An exposed β-strand edge beside a patch of mixed hydrophobic and charged side chains poses a double chemical problem: a binder must satisfy backbone hydrogen bonds and cover nonpolar surface without stranding a charge. Such a site was presented to a nanobody by a DUF3515 domain-containing protein from an unclassified Streptomyces. All structures and binding effects here were computed rather than measured, and may be mistaken.

Target sequence: MSALLALAACSPGDSQARVDPPSTPPADIAGFCAALHKELPETVAGLARTPTEPESGLTAAWGGSAIVLRCGIPKPPKMADPKQEGVHVNDVAWLLEKLPGGEFRFTTGMRKAYTEVRVDREHATDAGMLVGLSDVIAKTVPEGISSY

Starting nanobody: QVQLQESGGGLVQPGGSLRLSCAASGFTVGDYLMSWVRQAPGEGREWVSYIKPGSDKTYYADSVKGRFTIARDNVKNTLYLLMDSLKSDDTAVYYCARGNSVPLSPYEFRFKFVWGQGTQVTVSS

Backbone model:
Amino acid sequence: MSALLALAACSPGDSQARVDPPSTPPADIAGFCAALHKELPETVAGLARTPTEPESGLTAAWGGSAIVLRCGIPKPPKMADPKQEGVHVNDVAWLLEKLPGGEFRFTTGMRKAYTEVRVDREHATDAGMLVGLSDVIAKTVPEGISSY
Amino acid sequence: QVQLQESGGGLVQPGGSLRLSCAASGFTVGDYLMSWVRQAPGEGREWVSYIKPGSDKTYYADSVKGRFTIARDNVKNTLYLLMDSLKSDDTAVYYCARGNSVPLSPYEFRFKFVWGQGTQVTVSS
Repeated sequence: MSALLALAACSPGDSQARVDPPSTPPADIAGFCAALHKELPETVAGLARTPTEPESGLTAAWGGSAIVLRCGIPKPPKMADPKQEGVHVNDVAWLLEKLPGGEFRFTTGMRKAYTEVRVDREHATDAGMLVGLSDVIAKTVPEGISSY
Repeated sequence: QVQLQESGGGLVQPGGSLRLSCAASGFTVGDYLMSWVRQAPGEGREWVSYIKPGSDKTYYADSVKGRFTIARDNVKNTLYLLMDSLKSDDTAVYYCARGNSVPLSPYEFRFKFVWGQGTQVTVSS
């Protein structure tokens, strides 16, 4: 057994990200999320892919917990709020929510699956983060209204 | 300055039809994503249909597909929702909503949904 694997495990927070996967979505949404997951980039905003705990095909992370993705969530409550703002990046509309501590949550709209991306304060103003993710979502999750 | 005014709601029997209108002012409906969103009593808002800017591609919730038709009239600057084969589950306040415009930037722009006041549709047997 190689001791290098144990020694190469940095702090648990750097080697994996704790991400609660959504409840199992309907079958059509699960299919879109699986296609998205297969196409996710190895890096986002210069941060390397980090495994999620628990392991799930509905979740992804980069830079530890700096950027966290969840696919197949129910419609966010704030999407019905008339005061909420959005951002449109490369054919993908995102609901914009400011979180405590300077974090942001972006949730896709006008797509057949809701994809949520939470971004920590350090990376919250990096537009390049959403460019790459938007391109993957546009290829894998059809435009339309989610069944969920 | 930017305003959306819905009309055309009412009481209708199951199987009936209605046409909702959304008169827009302060912008051109063809330049924006336009949508219909409904809210039944005690529930959150549910997206019903939208039409993309610049094209006439249309999208529908599964619950209304084949029964509802979204359309716009750029001359009258008005968005429509044609509702056929109405069911009791269609009872709701229907809102017209303006989303994002055709992007001028290849990467991002900020937008805020603009909502009308809503029009009540009641489907009662």

Residues were numbered sequentially along each chain, not by an antibody scheme. At the start, binder CDR3 residues Tyr107, Phe109 and Phe111 paired backbone to backbone with target Asn90, His88 and Gly86. The binder's CDR2 faced target Met110, Glu143, Gly144 and Ile145. Each mutant was compared with its parent, the best design up to that point.

The Y50R/P106E mutant was predicted to fall far short of the parent. Binder Tyr50 had lain against target Met110, Gly144 and Ile145, hydrogen-bonding to the backbone of the first two, while binder Pro106 only grazed target Asn90. The mutant could not be placed reliably. A flexible cation was plausibly a poor substitute for a ring on this patch, though the mutations were not separated.

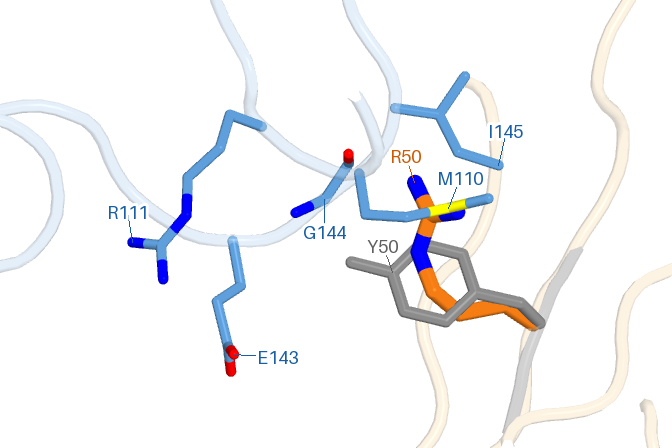
Y50R laid onto the parent's pose, with the old side chain gray, the new one orange, and target Met110, Arg111, Glu143, Gly144 and Ile145 blue. Here and below, any dashes link polar atoms that lie close in one sampled model; some don't hold up in repeat predictions, and the text doesn't count them.

For Y59P/N100V, the computed effect on binding was unfavorable. Binder Tyr59 had hydrogen-bonded to target Glu143; proline, with no donor, kept only the contact with target Gly144. In CDR3, Val100 lost the asparagine's contact with target His88. Binder Trp47, Tyr50 and Lys52 also lost contacts, suggesting a wider disturbance around CDR2.

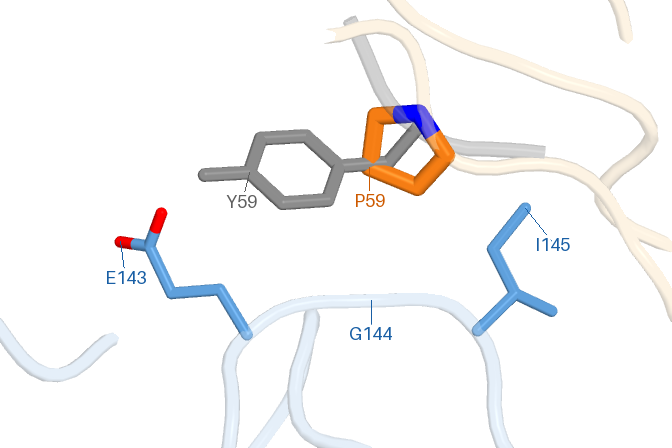
Y59P beside target Glu143, Gly144 and Ile145.

The Y50N/N100L change was predicted to hurt binding severely. No dependable pose emerged, so the new contacts were unknown. Asparagine could still offer hydrogen bonds, but probably could not cover target Met110 and Ile145 as the ring had. Replacing binder Asn100, which had touched target His88, may have added to the cost.

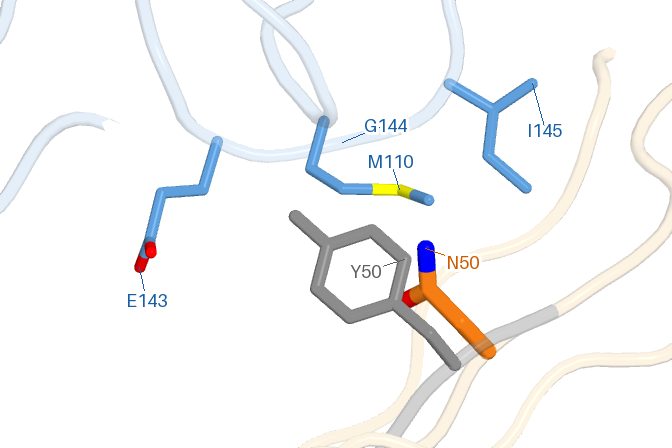
Y50N with target Met110, Glu143, Gly144 and Ile145.

When F109N/R110Y was modeled, the stability of the complex was essentially unaffected, and the parent was kept. Binder Asn109 gave up the ring's contact with target His88 but preserved the backbone hydrogen bond. Binder position 110 traded a salt bridge to target Glu85 and contact with target Leu96 for contact with target Val87. Apparently neither original side chain was indispensable.

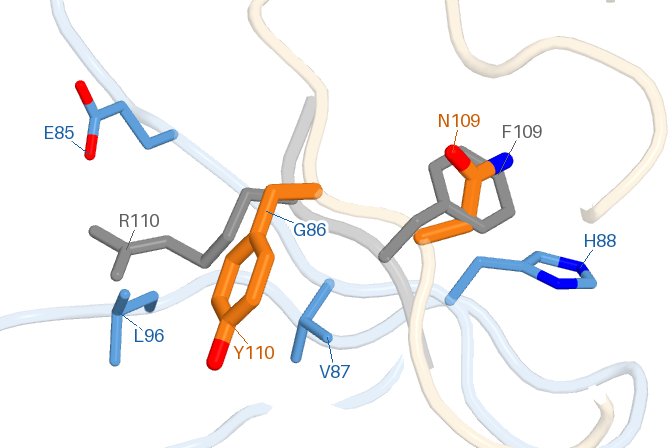
F109N/R110Y with target Glu85 through His88 and Leu96.

Predicted engagement of the target by the Y50R/Y107M mutant waned sharply, leaving no trustworthy pose. Binder Tyr107 had held target Asn90 through its backbone, which methionine could in principle also do. Suspicion therefore fell on the arginine facing target Met110.

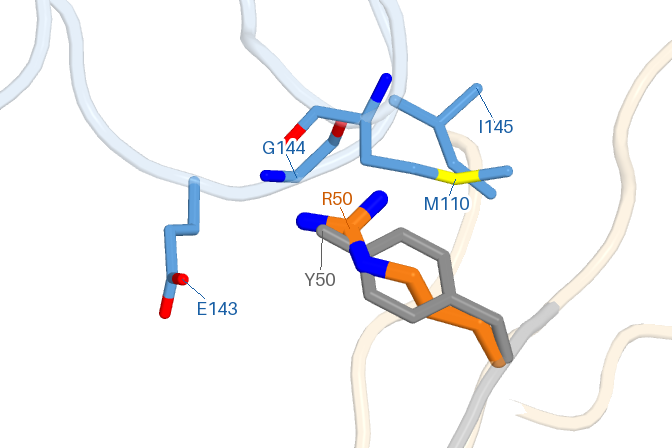
Y50R laid onto the parent's pose near target Met110 and Glu143 through Ile145.

On assessment, Y50R/Y59D was predicted to underperform the parent by a wide margin. Both CDR2 tyrosines that had covered target Gly144 were gone, and no binding geometry could be assigned with confidence. Aspartate may also have been repelled by target Glu143, the former hydrogen-bond partner of binder Tyr59.

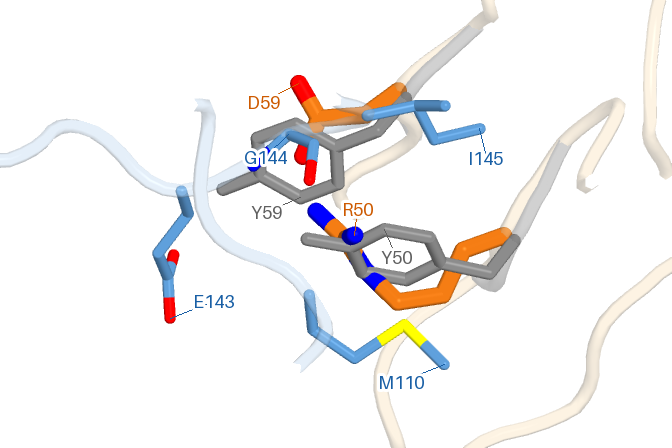
Y50R/Y59D laid onto the parent's pose, with target Met110, Glu143, Gly144 and Ile145.

The expected effect of K52E/F109V was strongly unfavorable for binding. Binder Lys52 had formed a salt bridge with target Glu143, and binder Phe109 had rested on target His88. The mutant had no reliable pose. Since the phenylalanine had been replaced earlier without net harm, charge reversal was the likelier cause.

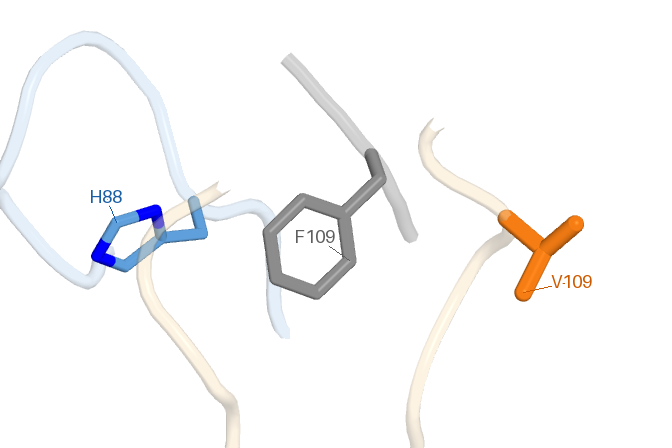
F109V laid onto the parent's pose beside target His88.

The Y107I/F111Y change was about neutral for predicted binding and was not adopted. Binder Ile107 exchanged the backbone bond to target Asn90 for nonpolar contacts with target Val89, Ala127 and Val131. Binder Phe111 had lain along target Gly86, Val87, His88 and Ala93, but Tyr111 made no steady contact, and the salt bridge to target Glu85 disappeared. New hydrophobic burial may have offset the lost strand pairing.

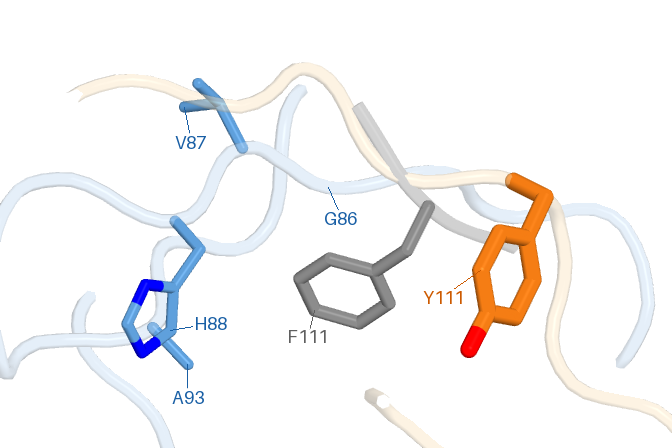
F111Y with target Gly86, Val87, His88 and Ala93.

When E108I/F109S was modeled, the complex was stabilized, and this mutant became the parent. Binder Ile108 touched target Val89 and Ala127 just as the glutamate had, presumably without the cost of stripping water from a carboxylate. Binder Ser109 lost the ring's contact with target His88 but kept the backbone bond. The chemistry pointed toward isoleucine, although neither mutation was tested alone.

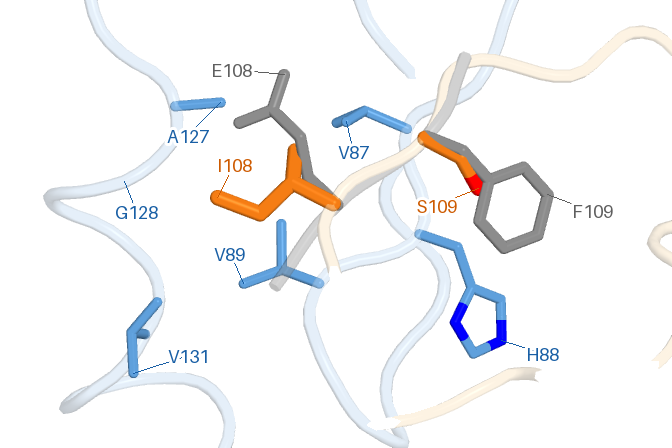
E108I/F109S with target Val87, His88, Val89, Ala127, Gly128 and Val131.

Computed engagement by the Y50S/K112G mutant dropped steeply, and no convincing pose remained. Serine was probably too short to span target Met110, Gly144 and Ile145. Glycine removed the binder Lys112 side chain, which had neighbored target Lys83, and may also have loosened CDR3.

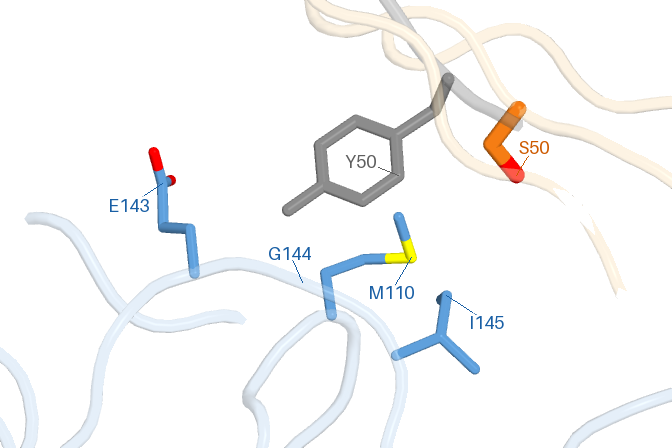
Y50S facing target Met110, Glu143, Gly144 and Ile145.

The Y107G/F113Y mutant was predicted to outperform the parent and replaced it. Binder Gly107 kept the backbone pairing with target Asn90, while binder position 113 went from brushing target Pro82 to brushing target Met110. Framework Trp115 gained a hydrogen bond to the backbone of target Pro82, but some contacts with target Met110 and Val89 were lost. These mixed shifts did not clearly explain the gain.

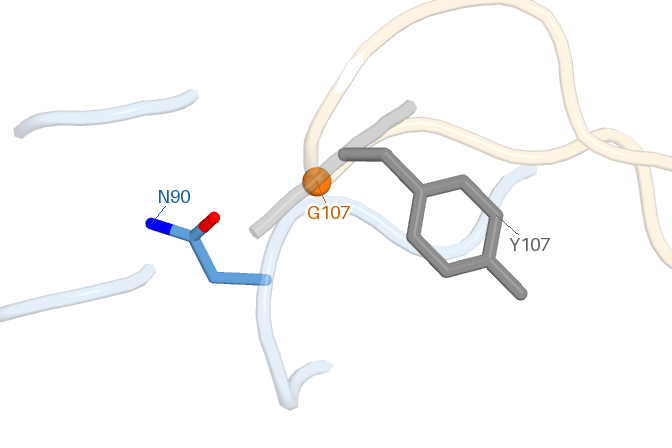
Y107G beside target Asn90.

For L33Y/Y50S, the modeled effect on binding was highly unfavorable. Binder Ser50 still touched target Met110 but no longer reached target Gly144 or Ile145. In CDR1, Tyr33 abandoned the leucine's contact with target Met110 and only skimmed target Glu143. Binder Tyr59 picked up contacts with target Met110 and Ile145, apparently without making up the loss.

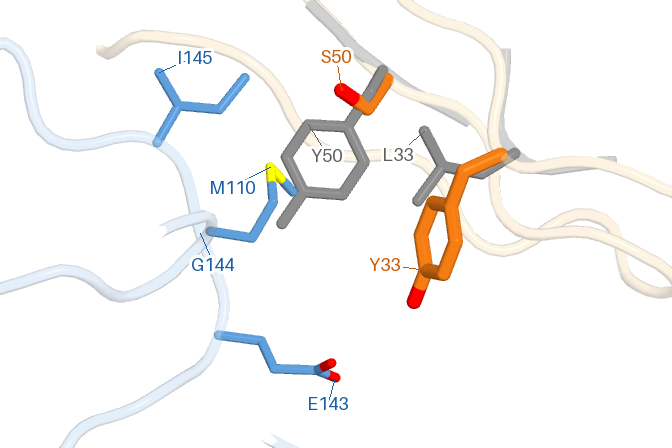
L33Y/Y50S with target Met110 and Glu143 through Ile145.

The P103E/S109L change was expected to hurt binding. Binder position 103 made no lasting target contact as either residue, and binder Leu109 kept the backbone bond to target His88 while adding contact with it. The contacts did not explain the decline.

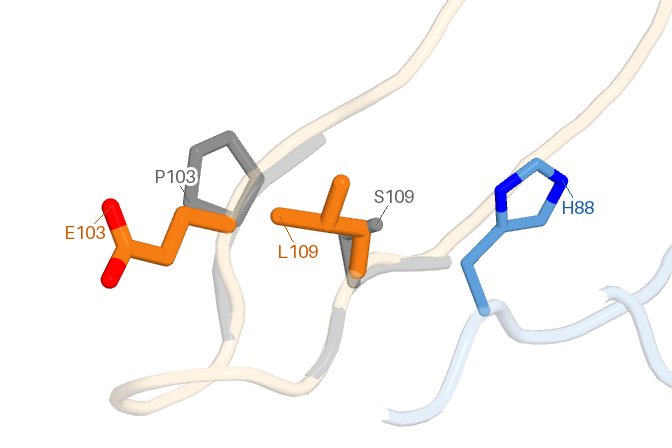
P103E/S109L with target His88.

When L33I/Y59R was modeled, the complex was destabilized. Binder Ile33 still met target Met110, but binder Arg59 kept only target Gly144 and lost target Glu143, forming no salt bridge despite the opposite charges. Binder Tyr50 gained a hydrogen bond to that glutamate, while framework Ala61 left target Ile145 and framework Trp115 lost its bond to target Pro82. The losses seemingly outweighed the gain.

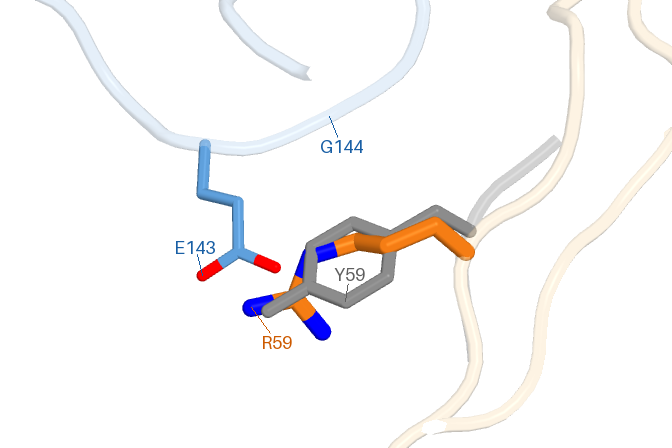
Y59R beside target Glu143 and Gly144.

Engagement of the target by the G107F/S109L mutant was predicted to weaken. Both new residues preserved the backbone bonds to target Asn90 and His88. Binder Trp47, Tyr50 and Asn100 gained interactions, while binder Trp115 lost its hydrogen bond to target Pro82. No clear cause emerged, although the larger hydrophobic side chains found no steady packing of their own.

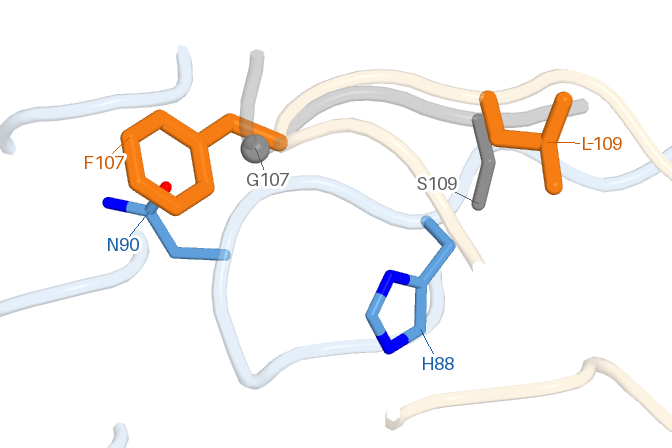
G107F/S109L with target His88 and Asn90.

Once assessed, Y59K/F111H trailed the parent badly in predicted binding. Binder Tyr59 had covered target Glu143 and Gly144, and binder Phe111 had leaned on target His88. Both replacements were more polar and may have covered these surfaces poorly, but without a credible pose their roles could not be distinguished.

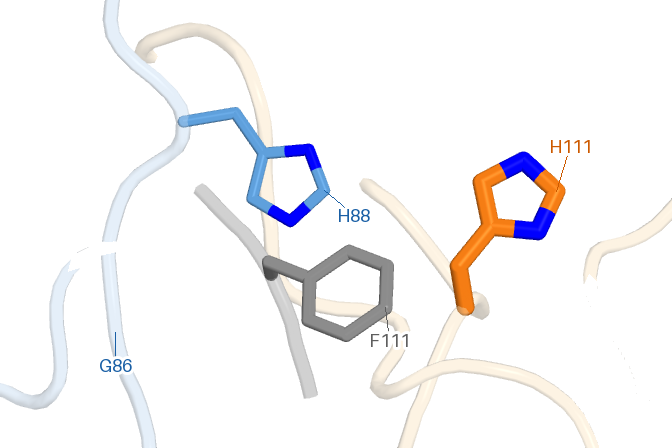
F111H laid onto the parent's pose near target Gly86 and His88.

The calculated effect of G107N/F111V was unfavorable for binding. Binder Asn107 added a hydrogen bond with target Asn90. Binder Val111 kept its backbone pairing but lay against target Gly86 and Val87 instead of His88. Elsewhere, some earlier contacts returned, while binder Leu33 left target Met110. Losing the aromatic ring was a plausible, unproven cause.

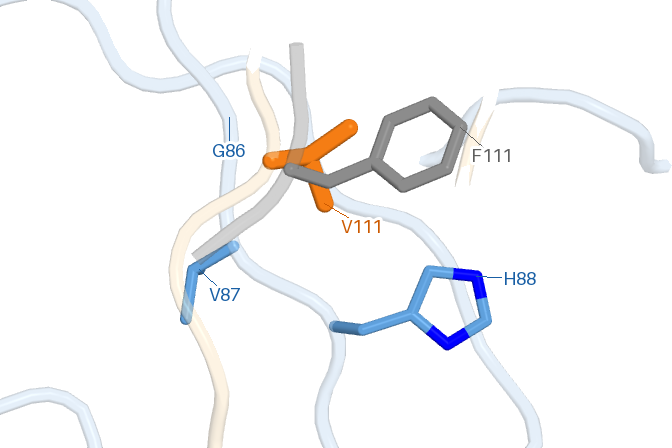
F111V with target Gly86, Val87 and His88.

The R110H/F111Y change was predicted to help binding and was kept. Binder Arg110 had only grazed the target in the parent, whereas His110 rested against target Glu85 and hydrogen-bonded to it. Binder Tyr111 retained the backbone pairing, spread across target Glu85 through His88, Ala93 and Trp94, and hydrogen-bonded to the backbone of target Leu95, presumably through its hydroxyl. The same tyrosine had made no steady contact alongside Y107I, so its value probably depended on the surrounding loop.

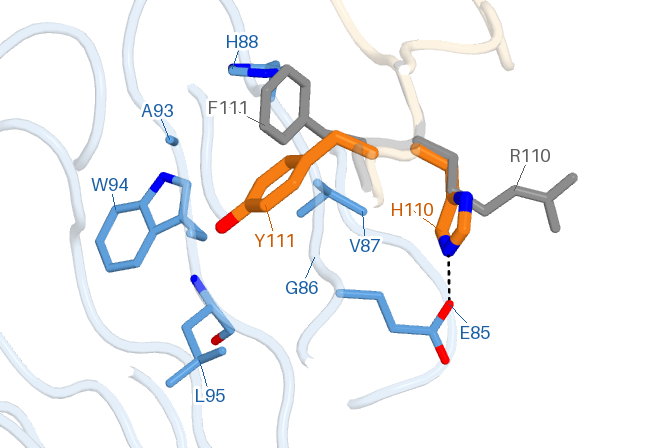
R110H/F111Y with target Glu85 through His88 and Ala93 through Leu95.

This mutant was the best design overall, carrying Y107G/E108I/F109S/R110H/F111Y/F113Y, all in CDR3. It was predicted to bind far better than the starting nanobody, with a confidently modeled interface.

Final nanobody: QVQLQESGGGLVQPGGSLRLSCAASGFTVGDYLMSWVRQAPGEGREWVSYIKPGSDKTYYADSVKGRFTIARDNVKNTLYLLMDSLKSDDTAVYYCARGNSVPLSPGISHYKYVWGQGTQVTVSS

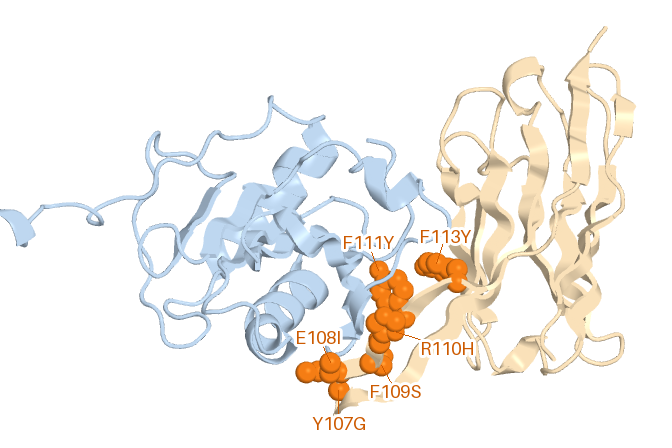
The final complex, with the target pale blue, the binder pale orange, and side chains that differ from the start as orange spheres.

Taken together, the predictions favored a binder whose CDR3 backbone paired with target Asn90, His88 and Gly86 through positions 107, 109 and 111. Small residues, glycine and serine, sufficed at the first two. The preferred loop placed a nonpolar Ile108 against target Val89 and Ala127, a hydrogen-bonding His110 at target Glu85, and an aromatic Tyr111 reaching the backbone of target Leu95. These preferences all came from paired mutations, so individual credit remained uncertain.

Outside CDR3, the predictions favored keeping binder Leu33 and Tyr50 on target Met110, a positive Lys52 opposite target Glu143, and Tyr59 over target Glu143 and Gly144, with framework Arg45, Trp47 and Trp115 in support. They disfavored mutants that replaced binder Tyr59, reversed the charge at binder position 52, or put leucine at 109 or histidine or valine at 111. The clearest thing to avoid was replacing binder Tyr50: every mutant that did so was predicted to bind far worse.